# Substitutions in a minibinder against a Paenibacillus alanine acetyltransferase

The binder covers a patch of helices and loops on alanine acetyltransferase from Paenibacillus, where nonpolar side chains lie among charged ones. It is an 88-residue minibinder.

Target sequence: MNDNNGRVYIRFLGVDDTDDMLDLMLRNRELFEGVCPKRNESFYTREVQAKSIENSIKQKEEDKRYAFGIFLRETDQLIGDISLFEVQRGPHQKCILGYSMDQTHNGKGYMTEAIQLIMKFAFEEAGLLRVEAGVMPRNLGSMRVLEKAGFKQEGLARKLLEINGVREDHVLFAMLAEDYLTGLK

Starting binder sequence: SEERRIAFLLLRFFARAFFGPESDYLSEARAEYIFDLAIKFLKEEFAEDFRKLKAEYLKLSYEELKERYKEIARRMGFSDEEIEKLLQ

Predicted structure:
């Protein structure tokens, strides 16, 4: 996914990205553990990162999940990841958006740009009608990012996900195909 | 142009729903939702094409519907090559 005027681009991860993904996960381990379910020690190995990428390639082929890296255009540095997961067809035609950004690149608008790029993929290439996201209320940065990207709040999911031993509430957001179309005008 | 991009997207939504691999399972509710997206976001002259098609589509065969769709896309200025892409 490419926008020649943007500061970032997204593309599908491949096995050649394994070492960069491992480094991204290692240098952000403490930050990400505060907002994600716990990962065991094996997650932080080259072998598991490579297998994860191999799985994501298969999941893309099966229309189950679409995993992208977020890259700085000027340096091609991998600075985050962004994905559409739990793709459900039939009466649903929806997925869930997930993302993370390297801590030294937060607060610079890069994630909002990346979300705009993956929303283009979700609606224009994947043909989905709805994209969902959940954010802990205290994660003010992610709340702001979704609002700036044009997502609308839909309510509070009580005790949705266990993070650091606590079942955390999440604010639910969604973007519909018609919201996306309105934003293009 | 942005109008052309929106038109192509709406035609693609339509083609995926009515002519794609899940088209056999398309409900009337979702079919009408897809029609209503096109009607809402297209220029009025083309929105009217889709209103007329929406009124008739349950009486059309798959091939008849596909031909009506192609005729509308041609009126919107899409080439035969672009239309074949939409149907992929």
């Amino acid at each position: 996914m490419n926008d020649n005027n943007g500061r970032v681009y997204i593309r599908f991860l491949g096995v050649d990205d394994t070492d960069d993904m491992l480094d991204l996960m290692l240098r952000n381990r403490e930050l990400f553990e505060g907002v994600c379910p716990k990962r065991n020690e094996s997650f932080y190995t080259r072998e598991v990162q490579a297998k994860s990428i191999e799985n994501s390639i298969k999941q893309k082929e099966e229309d189950k999940r679409y995993a992208f890296g977020i890259f700085l255009r000027e340096t091609d540095q991998l600075i985050g990841d962004i994905s559409l997961f739990e793709v459900q067809r039939g009466p649903h035609q929806k997925c869930i958006l997930g993302y993370s950004m390297d801590q030294t690149h937060n607060g610079k608008g890069y994630m909002t740009e990346a979300i705009q790029l993956i929303m283009k993929f979700a609606f224009e290439e994947a043909g989905l009608l709805r994209v969902e996201a959940g954010v802990m209320p205290r994660n003010l940065g992610s709340m702001r990012v979704l609002e700036k990207a044009g997502f609308k709040q839909e309510g509070l999911a009580r005790k949705l996900l266990e993070i650091n031993g606590v079942r955390e509430d999440h604010v639910l957001f969604a973007m519909l195909a018609e919201d996306y179309l309105t934003g293009l005008k | 142009s942005e109008e052309r991009r929106i038109a192509f997207l709406l035609l693609r939504f339509f083609a995926r729903a009515f002519f794609g691999p899940e088209s056999d399972y398309l409900s009337e509710a979702r079919a009408e939702y897809i029609f209503d997206l096109a009607i809402k976001f297209l220029k009025e002259e083309f929105a009217e094409d889709f209103r007329k098609l929406k009124a008739e589509y349950l009486k059309l065969s798959y091939e008849e519907l596909k031909e009506r769709y192609k005729e509308i896309a041609r009126r919107m200025g899409f080439s035969d090559e672009e239309i074949e892409k939409l149907l992929q």

All structures and binding effects here come from computation, not from measurement. Each step alters the incumbent, the best design so far, and is judged against it. Substitutions always refer to the binder.

## Step 1: L9H + Y33F

Problem: What happens when helix 1 gains a polar histidine and a helix 2 tyrosine loses its hydroxyl?

Solution: L9H + Y33F is predicted to bind worse, so the start remains the incumbent. Neither design can be placed reliably on the target, which leaves the cause unknown.

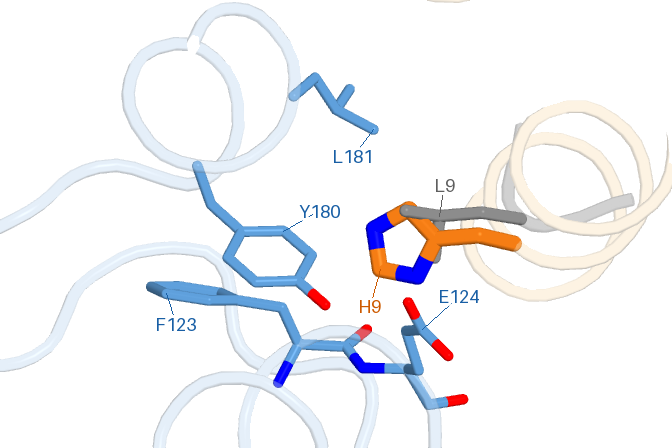
L9H with target F123, E124, Y180 and L181, showing the old side chain in gray, the new in orange and target residues in blue. Here and below, any dashes link polar atoms that lie close in one sampled model; the text follows the consensus of the predictions, so the two can differ.

## Step 2: L9A + R12Q

Problem: How does helix 1 fare with a leucine trimmed and a positive charge removed?

Solution: L9A + R12Q is predicted to destabilize the complex and is dropped. The binding geometry is again too uncertain to explain why.

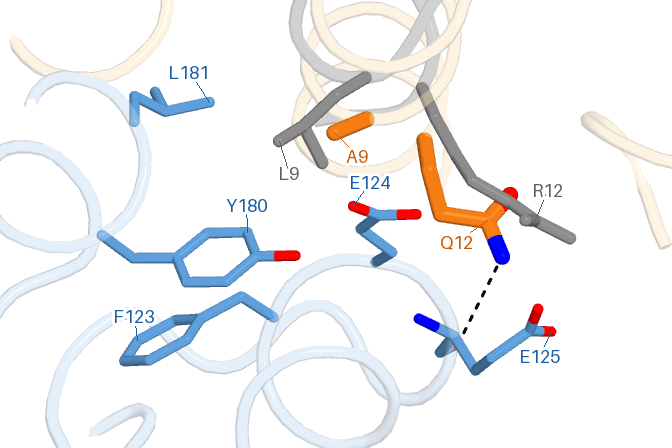
L9A + R12Q with target F123, E124, E125, Y180 and L181.

## Step 3: F8R

Problem: Does it matter if an aromatic ring on helix 1 becomes a charged arginine?

Solution: F8R leaves predicted binding about the same, still without a dependable placement. The start stays.

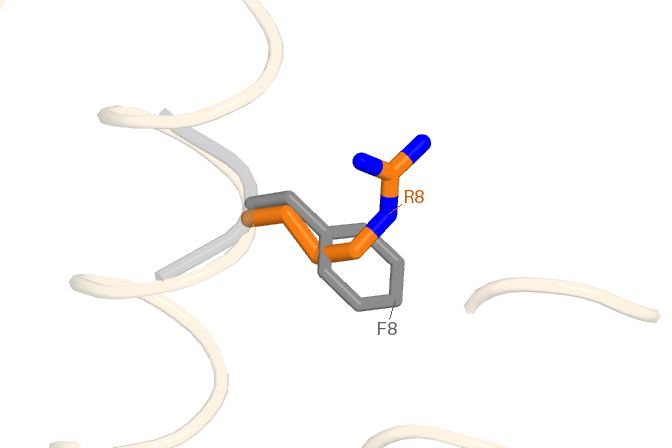
F8R, with no target residue near enough to draw.

## Step 4: E2K + R12T

Problem: What follows from reversing a charge early in helix 1 and placing threonine farther along?

Solution: E2K + R12T is predicted to bind better and becomes the incumbent. The binder now has a credible placement, with K2 grazing target L184 and K185, and T12 just reaching target E124. These faint contacts do not reveal which substitution matters.

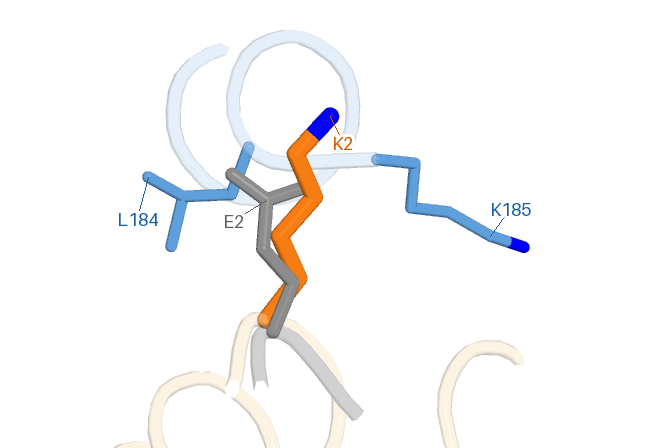
E2K with target L184 and K185.

## Step 5: R30T

Problem: How does a short threonine compare with a long arginine on helix 2?

Solution: R30T is predicted to stabilize the complex and is kept. The hydrogen bond from this position shifts from the backbone of target G90 to that of P91. Binder F13 gains packing against target L128 and L181, while binder R5, I6 and R16 lose some. A shorter side chain may let the helices settle differently.

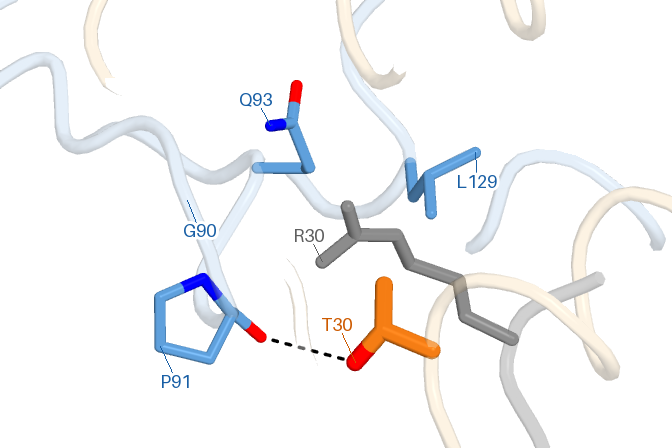
R30T with target G90, P91, Q93 and L129.

## Step 6: T30V

Problem: What if a methyl group replaces that threonine's hydroxyl?

Solution: With T30V, predicted binding is essentially unchanged, and T30 stays. Valine rests against target P91 instead of hydrogen bonding to it, and binder F13 loses contact with target L128. Compact shape may matter more here than the hydrogen bond.

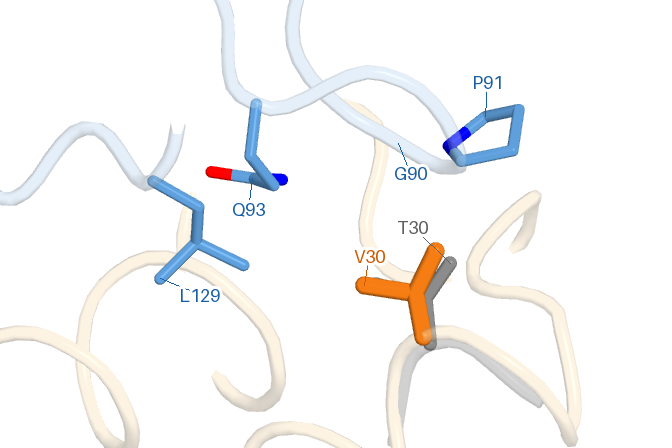
T30V with target G90, P91, Q93 and L129.

## Step 7: L10F

Problem: What does a larger, aromatic side chain do in the middle of helix 1?

Solution: L10F is predicted to bind worse, so leucine stays. Both residues lie against target L181, but binder I6, L9 and F13 lose packing with target L184, F123 and L128, respectively. The ring may displace its neighbors, at a cost that outweighs a new hydrogen bond from binder K2 to the target L184 backbone.

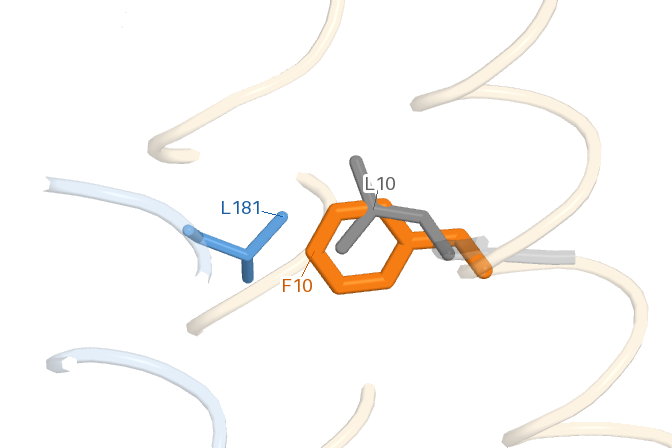
L10F with target L181.

## Step 8: F13I

Problem: One helical turn along, how does isoleucine compare with phenylalanine?

Solution: Better binding is predicted for F13I, the new incumbent. Phenylalanine touches target F123, G127, L128, L129, A177 and L181, whereas isoleucine keeps only G127 and L129. The contacts alone do not explain the gain, though the smaller residue may fit with less strain.

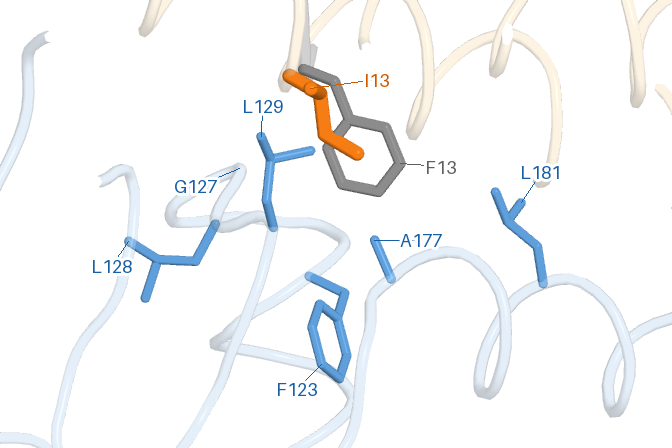
F13I with target F123, G127, L128, L129, A177 and L181.

## Step 9: R16D + I34A

Problem: What comes of reversing a charge on helix 1 while shrinking a nonpolar residue on helix 2?

Solution: R16D + I34A is predicted to bind far worse and is discarded. In the incumbent, R16 hydrogen bonds to the target E125 backbone and lies against target R89 despite their like charges, while I34 meets target L129. The variant has no reliable placement. Both shorter side chains plausibly fail to reach their partners, but their effects cannot be separated.

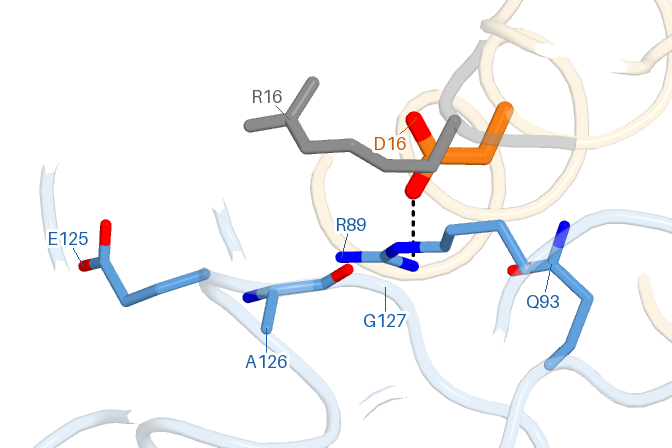
R16D with target R89, Q93, E125, A126 and G127.

## Step 10: S27D

Problem: How does an added negative charge in the binder's loop affect the complex?

Solution: S27D is predicted to stabilize it and is carried forward. Serine and aspartate both merely brush target P91, but a salt bridge appears between binder K40 and target E178. The benefit may be indirect, through the positioning of helix 2.

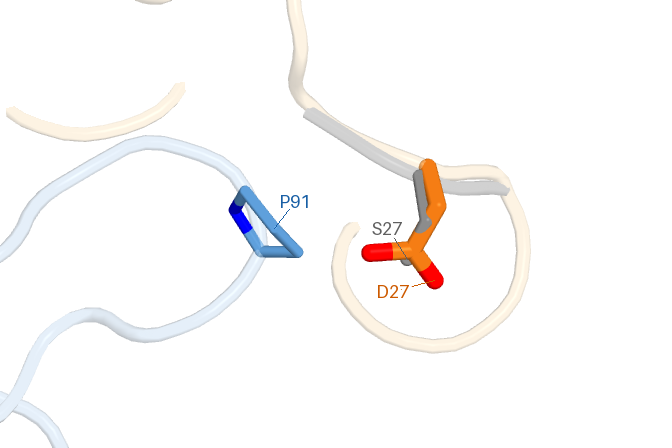
S27D with target P91.

## Step 11: E22S + T30Y

Problem: What results from a small serine in the loop together with a large tyrosine on helix 2?

Solution: E22S + T30Y is predicted to destabilize the complex greatly, and the incumbent stands. Where E22 only skims target R89 and G90, S22 hydrogen bonds to target Q93 and the G90 backbone. Y30 gives up the bond to target P91 and leans on target L129, while binder R16 switches its bond from the backbone of target E125 to A126. Tyrosine may be too bulky here, although it is not tested alone.

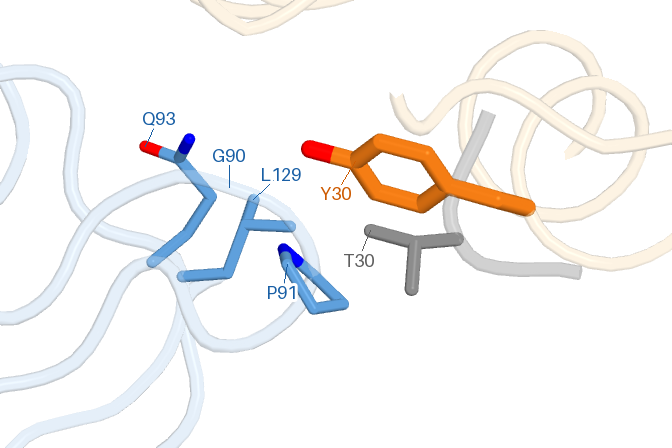
T30Y with target G90, P91, Q93 and L129.

## Step 12: L26Q

Problem: Does it matter if a loop leucine becomes polar?

Solution: Worse binding is predicted for L26Q, so L26 stays. Leucine has only a faint contact with target G90, and glutamine has no lasting one, while binder R16 gains packing with target R89. These changes explain little; leucine may help support the binder's own loop.

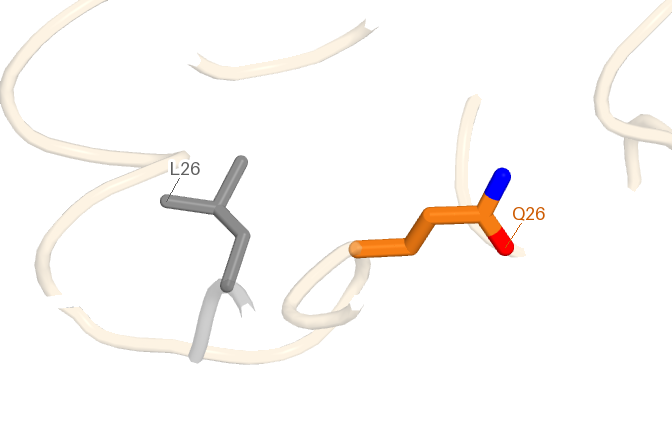
L26Q, with the old binder overlaid on the new pose and no target residue near enough to draw.

## Step 13: K2E

Problem: What happens when position 2 alone returns to glutamate?

Solution: K2E is predicted to bind worse, and lysine is retained. K2 packs against target L184 and K185, which glutamate hardly reaches. Target L181 also loses binder L10, although it gains binder L37, and binder T30 gains packing with target P91. Charge alone would favor glutamate near target K185, so lysine's longer reach is a likelier explanation.

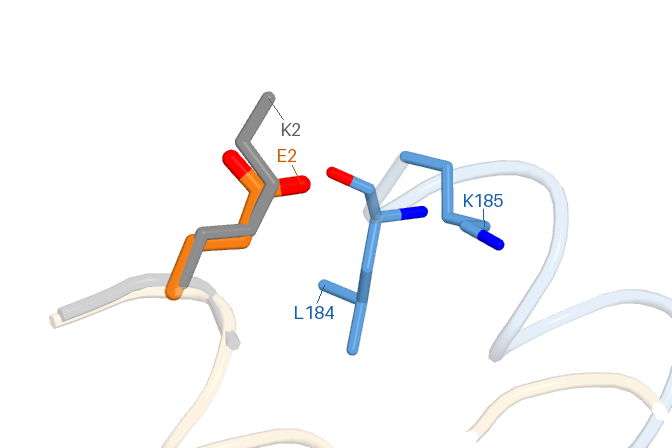
K2E with target L184 and K185.

## Step 14: L9V + T12R

Problem: How does helix 1 fare with a smaller nonpolar residue at position 9 and arginine restored at 12?

Solution: L9V + T12R is predicted to bind better and takes over as incumbent. Valine keeps leucine's contacts with target F123, E124 and L181 but loses Y180. Where T12 only grazes the surface, R12 lies along target E125 and takes over the backbone hydrogen bond from binder R16.

R16 now forms a salt bridge with target D63, and binder R5 and I6 gain packing with target L184 and K185, respectively. This rearrangement may account for the gain, which cannot be assigned to either substitution alone.

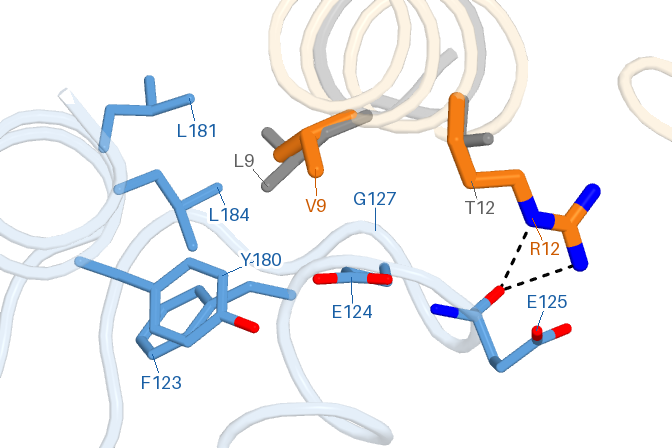
L9V + T12R with target F123, E124, E125, G127, Y180, L181 and L184.

## Step 15: F8R + Y25Q

Problem: What does arginine at position 8 do in this background, paired with glutamine in the loop?

Solution: F8R + Y25Q is predicted to stabilize the complex and is kept. F8 scarcely meets target E124, whereas R8 hydrogen bonds to its backbone and forms a salt bridge with target E125. Position 25 stays at the fringe of target G90 and P91. Binder T30 and L37 gain packing with target P91 and L181, respectively, and binder V9 loses target F123.

Arginine suits this acidic patch, but Y25Q may contribute too. The neutral result in step 3 suggests that any benefit of R8 depends on the rest of the binder.

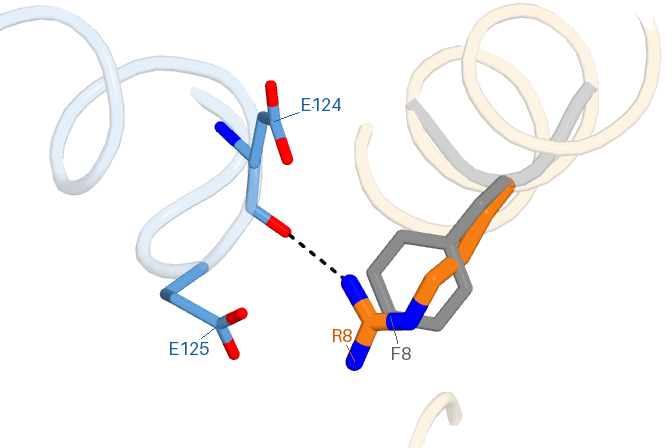
F8R with target E124 and E125.

## The resulting design

The best design carries E2K + F8R + L9V + F13I + Y25Q + S27D + R30T. It is predicted to bind far better than the start, with a confidently modelled interface.

Final binder sequence: SKERRIARVLLRIFARAFFGPESDQLDEATAEYIFDLAIKFLKEEFAEDFRKLKAEYLKLSYEELKERYKEIARRMGFSDEEIEKLLQ

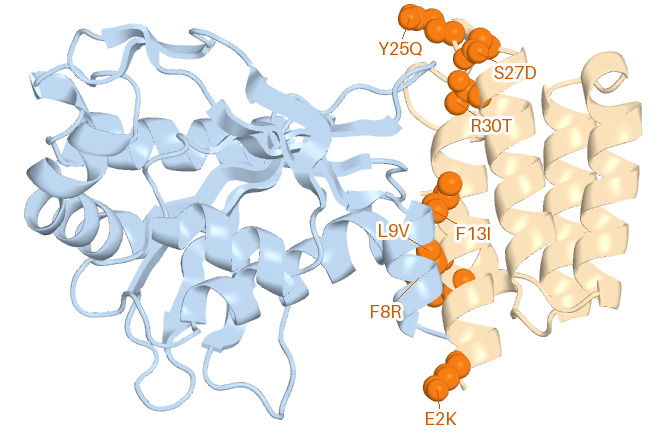
The whole final complex, with the target pale blue, the binder pale orange and side chains that differ from the start as orange spheres.

## What does this target want from a binder?

The predictions favor a nonpolar center built from both binder helices. Binder I6, V9, L10, L37 and F41 gather around target L181, while binder I13, Y33 and I34 cover target L129. Beside this center, binder R5, R8 and R12 engage target E124 and E125, and binder R16 pairs with target D63.

They also favor a compact threonine or valine at binder position 30, against target P91, along with lysine at 2, leucine at 26 and aspartate at 27. They argue against phenylalanine at 10 or 13. Histidine or alanine at 9, aspartate at 16, tyrosine at 30 and alanine at 34 also look best avoided, though that evidence comes only from paired substitutions.